# Mutating a nanobody against a Mesorhizobium ATPase

The target was a T2SS/T4P/T4SS family ATPase from an unclassified Mesorhizobium, possibly just one domain of it. The site lay across a set of beta strands and their neighbouring loops.

Target sequence: MSEIAINRPGELFIERLGAKEMEHVVKREVTPGWIRHISTGVASATNQVINEEKPVLSAALPSGERIQCILPPAAPEGGAISIRKQVIMDMSLAAYKDLGAFEDT

Starting nanobody (VHH): QVQLQESGGGLVQAGGSLRLSCAASGSDIDDAAMTWYRQAPGKQREWVATMLIDGKKKYASSVEGRFTLSRDNAKNTVYLQMNSLKPEDTAVYYCNLQIGGSEYWGQGTQVTVSS

The two are predicted to dock like this:
């Protein structure tokens, strides 16, 4: 797996290394509020700011993933997040959802 | 250490064009989100445009269709082509680089559009 993308609220796309196309996953819990919450959590953890005046954030997670968070106005449908791995490893979708919940607490 | 050098600002008549450059050193722009901001006197800083890590480009609605991002990887430089300039585009334009949880700013370049 090389990338997880939330291009807009309500869905995920997963790109695996060597795959012909991205896998599409519908996730209603990925709301604009959820995306903002994850994005502000990542910003806080990396001593950065994300908001409507500064709508783009790029960071490295402790586990080695690169994350890019985008809020309106740069993501007008309610937000976008991209997570990219530097090495091939076996990861589940639940691990990425838990990352947001962990930073929320 | 990462440094950004902006250039290409100046005085131009309305309807004219300018190309801003942001040359980066100490980091590869392919690994970074590259963003242009602007700030007019007495106003809040405004997001203008971003080249995302995957090469996708995003523009503020006030500049979409008039401003175009590009990059030259050999020169490690991002460009903002500004066409059909209006007096309301007058501002100091700042380049921003975000990589690996770090953020870097240039010193800014003045763009002045006369009517």
């Amino acid at each position: 797996m090389s990338e997880i993308a939330i291009n807009r609220p309500g869905e995920l796309f997963i790109e695996r290394l060597g795959a012909k196309e991205m896998e599409h996953v519908v996730k209603r819990e990925v709301t604009p509020g959820w995306i903002r919450h994850i994005s502000t959590g990542v910003a806080s953890a990396t001593n950065q700011v994300i908001n409507e005046e500064k709508p783009v954030l790029s960071a490295a997670l402790p586990s080695g993933e690169r994350i890019q968070c985008i809020l309106p106005p740069a993501a007008p449908e309610g937000g976008a997040i991209s997570i990219r791995k530097q090495v091939i490893m076996d990861m589940s979708l639940a691990a990425y959802k838990d990352l947001g919940a962990f930073e929320d607490t | 250490q990462v440094q950004l050098q902006e250039s290409g600002g100046g005085l131009v008549q309305a309807g004219g064009s300018l190309r801003l450059s942001c040359a980066a050193s100490g980091s590869d722009i392919d690994d970074a989100a590259m963003t242009w901001y602007r700030q007019a006197p007495g106003k809040q800083r405004e997001w203008v445009a971003t080249m995302l890590i995957d090469g996708k480009k995003k523009y503020a609605s006030s500049v979409e269709g008039r401003f175009t991002l590009s990059r030259d990887n050999a020169k490690n430089t991002v460009y903002l082509q500004m066409n059909s300039l209006k007096p309301e585009d007058t501002a100091v334009y700042y380049c921003n680089l975000q990589i690996g949880g770090s953020e870097y700013w240039g010193q800014g370049t003045q763009v002045t559009v006369s009517s």

All structures and changes in binding were computed, and none was measured. Numbering runs sequentially along each chain rather than following an antibody scheme.

In the starting model, the nanobody's CDR2 set Thr50 against target Val56 and Leu52 against target Gln68 and Ile70, while the backbone of its Ile53 hydrogen-bonded to Gln68. In CDR3, Gln98 and the Gly101 backbone hydrogen-bonded to target Gln48, and Glu103 formed a salt bridge with target Lys54. Framework Tyr37 also lay against that lysine, and framework Trp47 covered target Pro55, Pro73 and Ala74.

All mutations were in the nanobody, and each variant was built on and compared with the best design so far, called the parent.

## 1. T35V/K58I

T35V/K58I was predicted to bind far more weakly than the starting design. Binder Thr35 had only grazed target Val56, as binder Lys58 had target Ala74. Both became more hydrophobic, but the variant could not be placed reliably on the target, and such marginal contacts did not explain the loss.

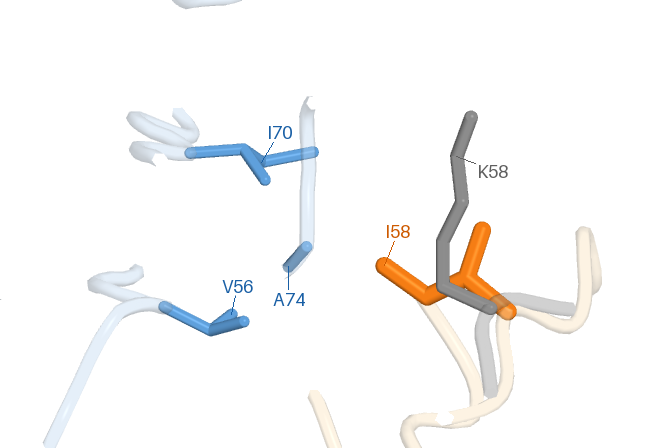
The K58I site, with the old side chain in gray, the new one in orange, and target Val56, Ile70 and Ala74 in blue. Here and below, any dashes link polar atoms that lie close in one sampled model; the text goes by what most predictions agree on, which may be fewer bonds.

## 2. L52R/G100H

With L52R/G100H, predicted binding was much weaker. Binder Leu52 had rested on target Gln68 and Ile70, and binder Gly100 had skimmed target Ala59 and Ala60. No dependable complex emerged. A charge beside the isoleucine or a ring in place of glycine could each have been hard to accommodate.

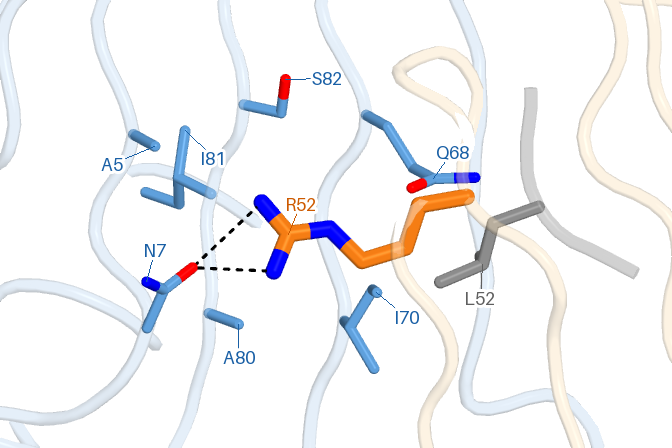
L52R among target residues including Gln68, Ile70 and Ser82.

## 3. T50R/K58Y

By the model, T50R/K58Y was far less likely to bind. The binder's compact Thr50 had sat on target Val56, whereas its Lys58 made little contact. A long, charged arginine seemed a poor partner for valine, though the variant's uncertain placement left that an inference.

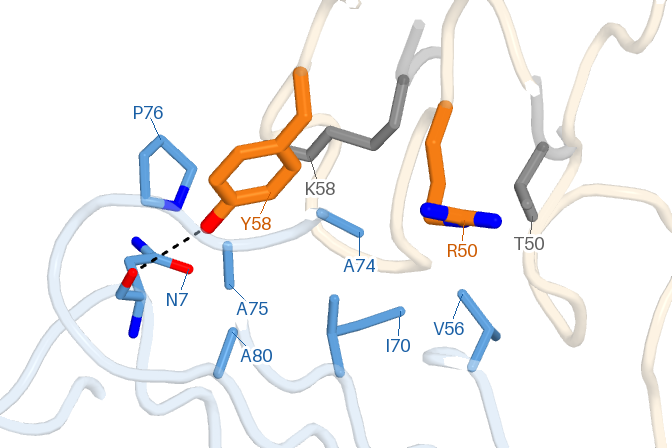
T50R and K58Y, shown with target Val56, Ile70 and Ala74.

## 4. G101V/E103Q

G101V/E103Q was expected to reduce affinity sharply. Glutamine removed the charge that binder Glu103 had paired with target Lys54, and valine may have restricted the backbone through which binder Gly101 reached target Gln48. No trustworthy arrangement was found, and the two effects could not be separated.

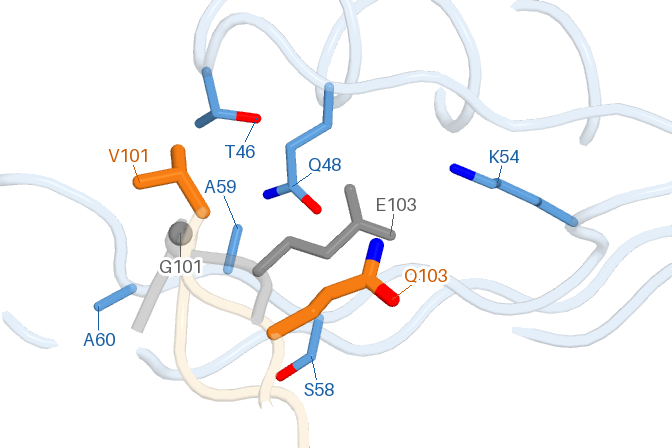
G101V and E103Q beside target Thr46, Gln48 and Lys54.

## 5. A33L/G101A

A33L/G101A was predicted to bind more tightly and became the parent. In CDR1, Ala33 had hardly reached target Val56, Ser58 and Gln68, whereas leucine packed against these and Leu57, plausibly filling spare room over the strands.

In CDR3, Ala101 exchanged the backbone bond to target Gln48 for packing on Thr46. Binder Gly100 gained a main-chain hydrogen bond with the backbone of target Ala59, while binder Gln98 let go of target Gln48 and Leu57. Neither mutation could be credited alone.

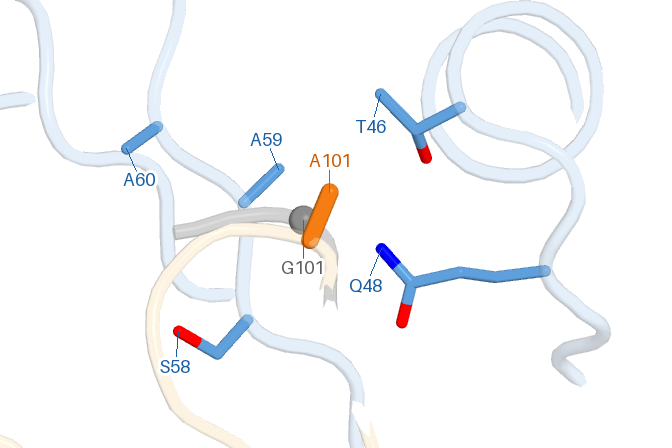
G101A with target Thr46, Gln48 and Ala59.

## 6. D54L/K56T

Adding D54L/K56T to this parent was predicted to be very harmful. Binder Asp54 had lacked a steady partner, and leucine now reached target Glu3, Ala5 and Ser82. Binder Thr56 hydrogen-bonded to target Asn7, which lysine had only brushed, and CDR1 gained contacts with target Arg66 and Arg84.

Elsewhere, binder Leu33 left target Leu57, binder Tyr37 left target Lys54, and binder Gln98 lost its bond to the target Val56 backbone. The local gains may have come at the expense of the overall seating.

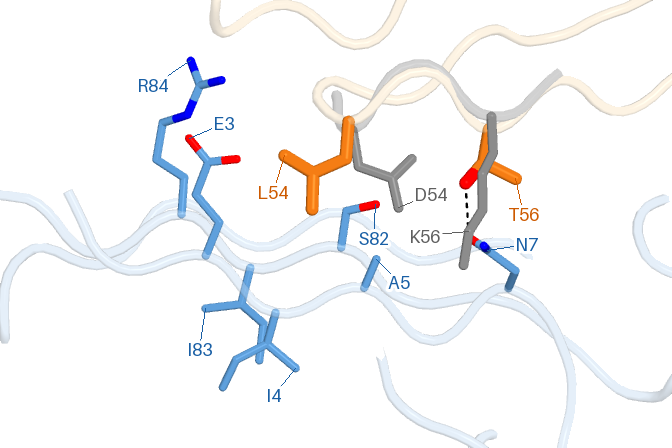
D54L and K56T near target Glu3, Ala5, Asn7 and Ser82, with the old binder superposed on the new pose.

## 7. I53M/D54L

Predicted binding was weaker for I53M/D54L. Binder Met53 kept the backbone bond to target Gln68 and extended its packing to Ser82, Ile83 and Arg84. That arginine also met binder Leu54 and formed a salt bridge with binder Asp31. Binder Ala101 came off target Thr46, but the contacts, mostly gains, gave no clear explanation.

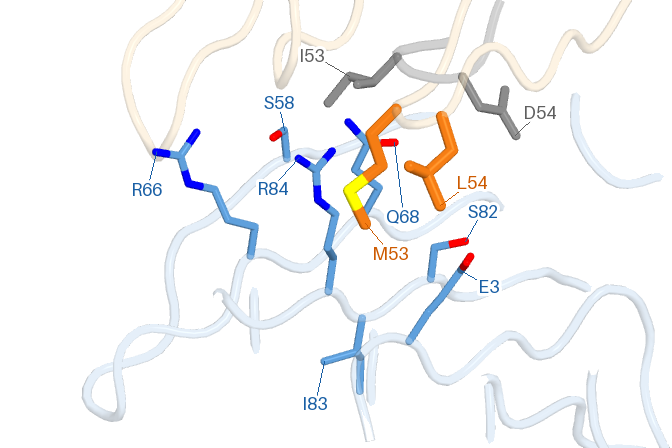
I53M and D54L alongside target Gln68, Ser82, Ile83 and Arg84.

## 8. D31E/L52P

The model made D31E/L52P less likely to bind. The binder's longer Glu31 formed a salt bridge and a backbone hydrogen bond with target Arg66, which aspartate had scarcely touched, and binder Pro52 stayed on target Ile70. Despite other gains, packing on target Leu57 and Thr46 disappeared, perhaps because proline altered how CDR2 seated the nanobody.

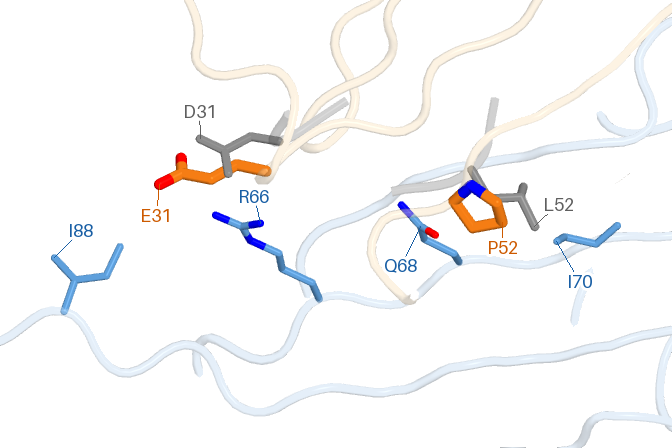
L52P and D31E with target Arg66, Gln68 and Ile70.

## 9. L52R/G100A

L52R/G100A was expected to reduce affinity greatly. Binder Arg52 still lay on target Ile70, and binder Ala100 kept the backbone pairing with target Ala59 but lost glycine's bond to Ser58. This modest change hardly accounted for the outcome, although arginine against a hydrophobic side chain may have carried its own cost.

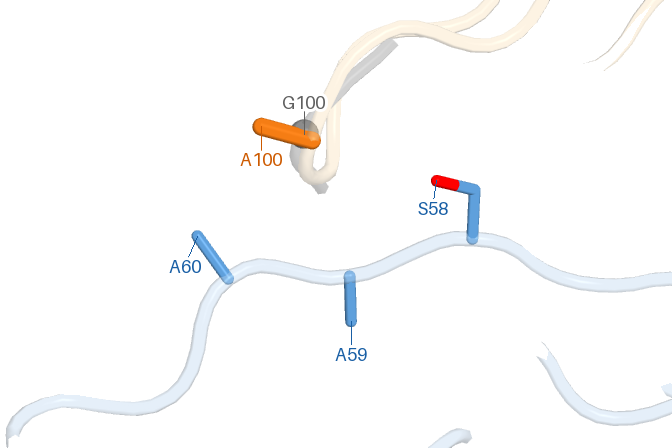
G100A next to target Ser58, Ala59 and Ala60.

## 10. D31Y/E103P

D31Y/E103P was predicted to bind much more weakly. Binder Asp31 had been just within reach of target Arg66, and binder Glu103 had paired with target Lys54. The modelled complex was unreliable, but removing acids that faced basic residues was a plausible cause, as was proline's constraint on CDR3.

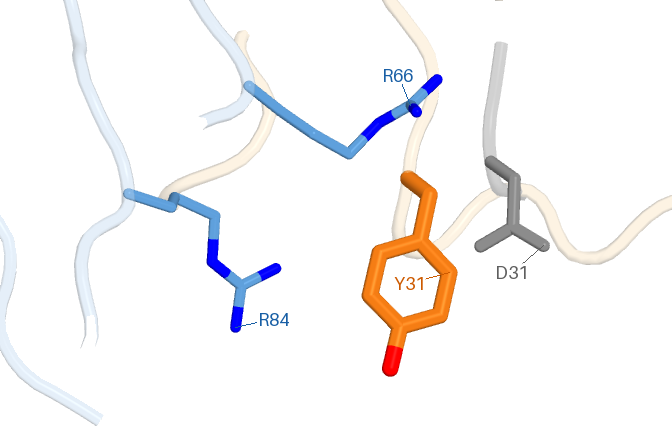
D31Y with target Arg66 and Arg84.

## 11. T50M/Q98I

For T50M/Q98I, predicted binding fell steeply. Binder Thr50 had packed against target Val56, whose backbone hydrogen-bonded to binder Gln98. An isoleucine side chain cannot make that bond, and methionine may have crowded the valine, though there was no credible pose in which to check.

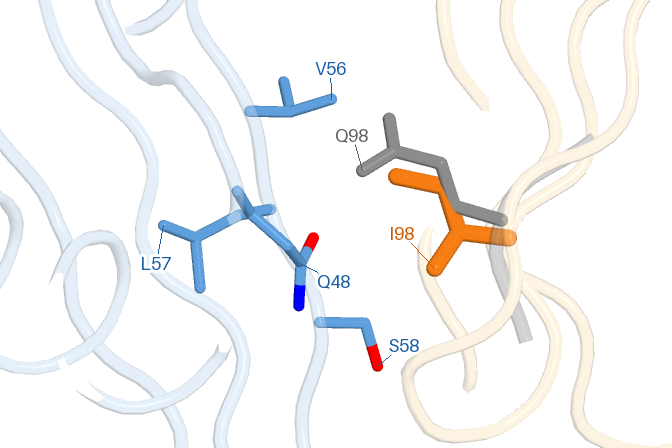
Q98I beside target Gln48, Val56, Leu57 and Ser58.

## 12. L52H/K56H

L52H/K56H was far less likely to bind, according to the model. Binder Leu52 had covered target Ile70, while binder Lys56 had only a glancing contact with target Asn7. The variant's position remained uncertain, but a rigid, polar ring may have suited the isoleucine poorly.

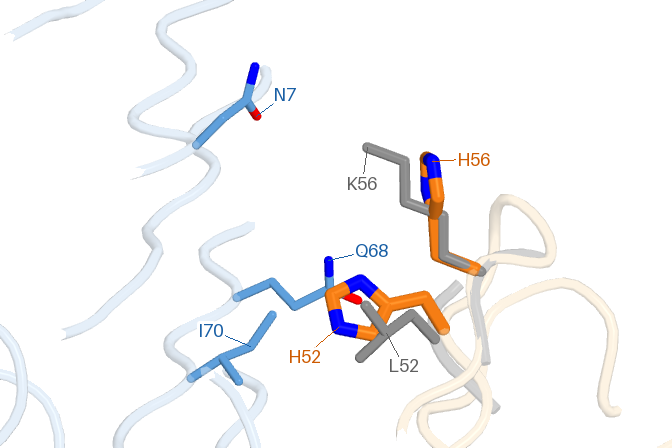
L52H and K56H laid onto the earlier design's pose, with target Asn7, Gln68 and Ile70.

## 13. D31Y/K58W

D31Y/K58W was predicted to be strongly harmful. Binder Asp31 and Lys58 had lightly touched target Arg66 and Ala74, respectively. Large aromatics gave no well-defined complex, and the old contacts offered little explanation. D31Y had also appeared in variant 10, but was never tested alone.

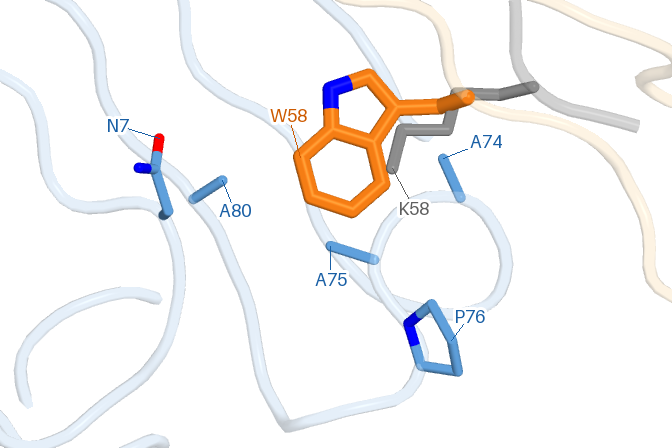
K58W near target Asn7, Ala74, Ala75 and Pro76.

## 14. L33V/G100W

A large drop in affinity was expected from L33V/G100W. The binder's shorter Val33 held only target Ser58, giving up Val56, Leu57 and Gln68. Binder Trp100 lay on target Ala60 and Arg66 but lacked glycine's backbone bonds to Ser58 and Ala59, and binder Ala101 left target Thr46. The added bulk apparently could not make up for these losses.

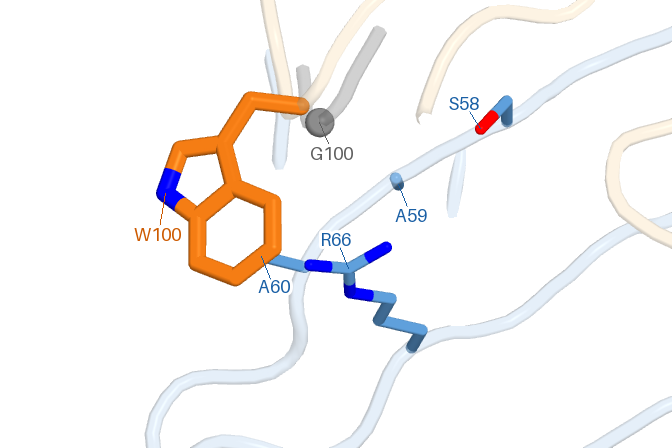
G100W with target Ser58, Ala59, Ala60 and Arg66.

## 15. L52T/I53M

L52T/I53M was expected to enhance affinity, and it joined A33L/G101A in the parent. Binder Thr52 kept the contact with target Ile70 using a smaller side chain. Where binder Ile53 had engaged only target Gln68, the flexible methionine also packed on Arg66, Ser82, Ile83 and Arg84, adding a backbone bond to Arg84.

In CDR1, Asp31 gained a salt bridge with target Arg84, and the backbones of binder Asp30 and Asp31 bonded to target Arg84 and Gln68, respectively. Some packing on target Leu57, Lys54 and Pro73 was lost. Since I53M had accompanied weaker predicted binding in variant 7, its value probably depended on its neighbours.

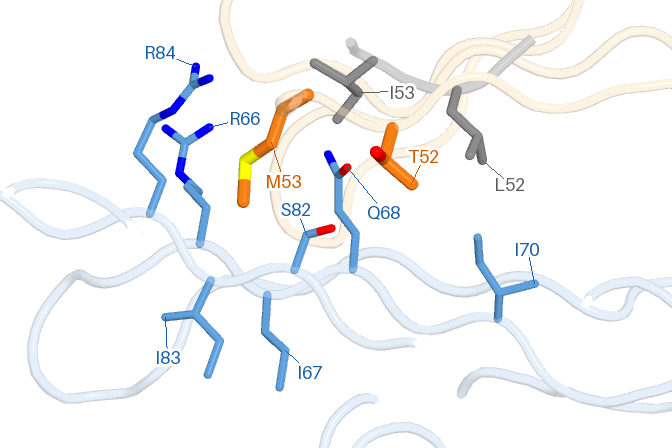
I53M and L52T with target Arg66, Gln68, Ile70, Ser82 and Arg84.

## 16. T52E/K56R

Against the new parent, T52E/K56R was predicted to bind far more weakly. Binder Glu52 stayed on target Ile70 and hydrogen-bonded to Ser82, while binder Arg56 retained target Asn7 but lost lysine's contacts with Ser82 and Ala80. Binder Asp31 lost its bond to target Gln68, and binder Gln98 released target Gln48 and Ser58, suggesting that the larger side chains unsettled the other loops.

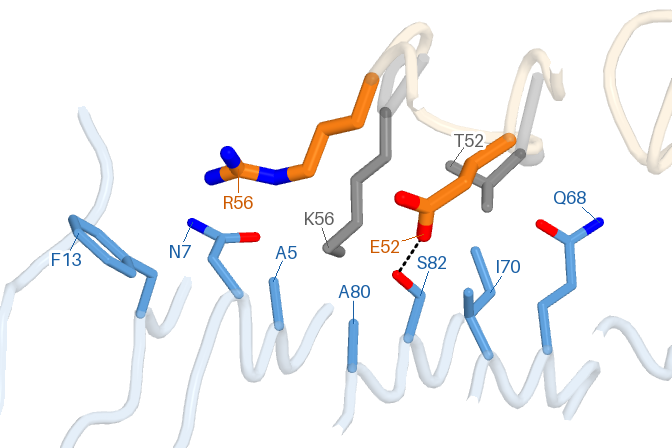
K56R and T52E among target Asn7, Ile70, Ala80 and Ser82.

## 17. T52E/K58L

T52E/K58L weakened predicted binding. Both new side chains packed on target Ile70, as their predecessors had. The contacts surrendered in variant 15 returned, but binder Asp30 and Asp31 lost their bonds to target Arg84 and Gln68, as though the nanobody had rocked back to its earlier seating.

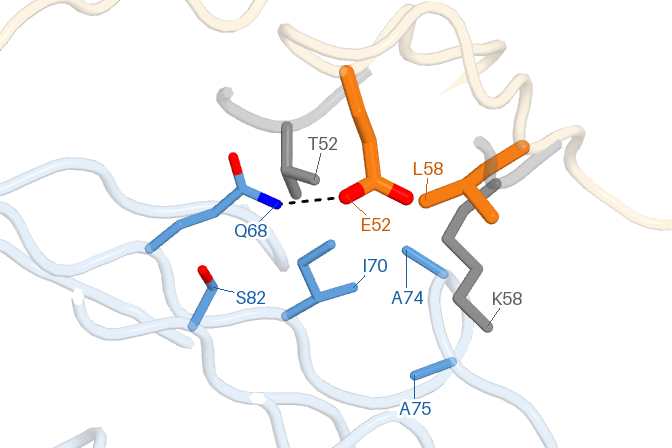
K58L and T52E around target Gln68, Ile70 and Ala75.

## 18. M53L/G100L

M53L/G100L was predicted to be harmful. Binder Leu53 reached only target Gln68, much as isoleucine had, and CDR1 again lost its bonds to target Arg84 and Gln68. Binder Leu100 kept the pairing with target Ala59 and packed on Ala60 and Arg66, but lost the Ser58 bond. Older contacts returned as in variant 17, and branched side chains at 53 seemed to lack methionine's reach.

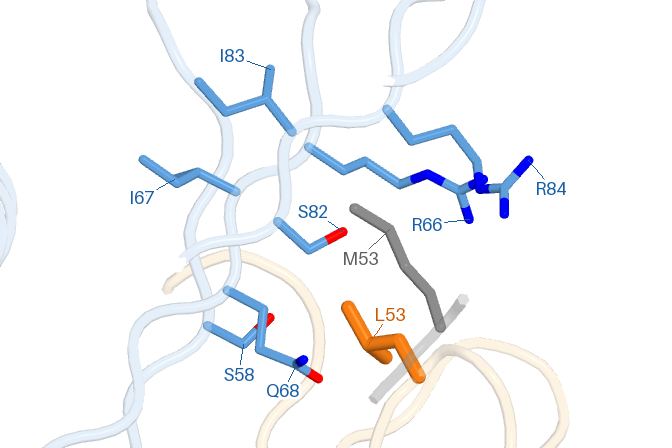
M53L with target Arg66, Gln68, Ser82 and Arg84.

## 19. D54L/K56T

D54L/K56T, the pair from variant 6, was now predicted to bind more tightly and was kept. In this parent, binder Asp54 hydrogen-bonded to target Ser82 but sat near the like charge of target Glu3. Leucine removed that charge and packed on Glu3, Ala5 and Ser82.

Binder Thr56 held target Asn7 while giving up Ser82 and Ala80, and binder Thr52 picked up packing and a hydrogen bond at Ser82. Binder Thr50 reached target Ile70, although binder Gln98 lost its bond to target Gln48. The reversal pointed to the L52T/I53M background, which had probably brought binder position 54 close enough for its charge to matter.

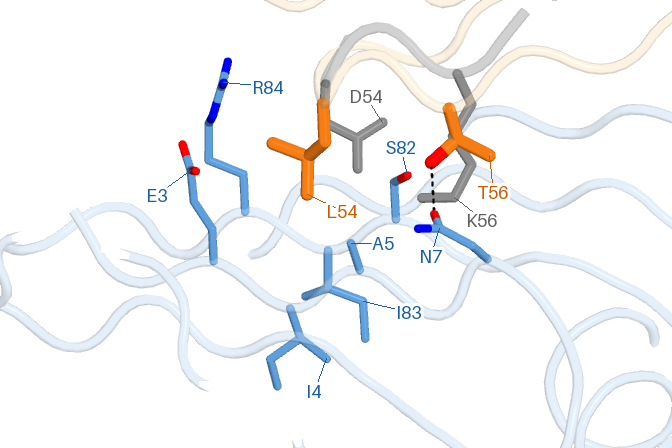
K56T and D54L beside target Glu3, Ala5, Asn7 and Ser82.

## The final design and what the target wanted

Variant 19 was the best overall. It carried A33L/L52T/I53M/D54L/K56T/G101A, had a confidently modelled interface, and was predicted to bind far more tightly than the start.

Final sequence: QVQLQESGGGLVQAGGSLRLSCAASGSDIDDALMTWYRQAPGKQREWVATMTMLGTKKYASSVEGRFTLSRDNAKNTVYLQMNSLKPEDTAVYYCNLQIGASEYWGQGTQVTVSS

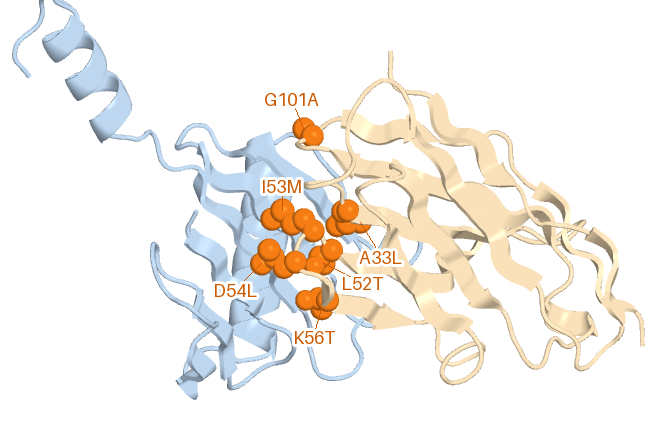
The whole final complex, with the target in pale blue, the binder in pale orange, and side chains that differ from the start as orange spheres.

The predictions favored a binder whose CDR2 lay closely over the target's strands. That meant compact threonines at 50 and 52 against target Val56, Ile70 and Ser82, a long, flexible methionine at 53 reaching target Arg66 and Arg84, and hydrogen bonding from 56 to target Asn7. Leucine at 54, paired with Thr56, was favored only once Thr52 and Met53 were present.

Around this core, the preferred binder had Leu33 over target Val56, Ser58 and Gln68, framework Trp47 on target Pro55 and Ala74, and its Gln98 and Gly100 at target Ser58. Complementary charges completed the interface: binder Asp31 with target Arg66 and Arg84, binder Lys58 with target Glu77, and binder Glu103 with target Lys54.

The predictions disfavored variants with long side chains at binder position 50, charged or cyclic ones at 52, any tested replacement of Gly100, or loss of the charges at 31, 58 and 103. Because mutations always came in pairs, these preferences remained inferences. Overall, the models favored side chains that added contact while keeping the other loops seated.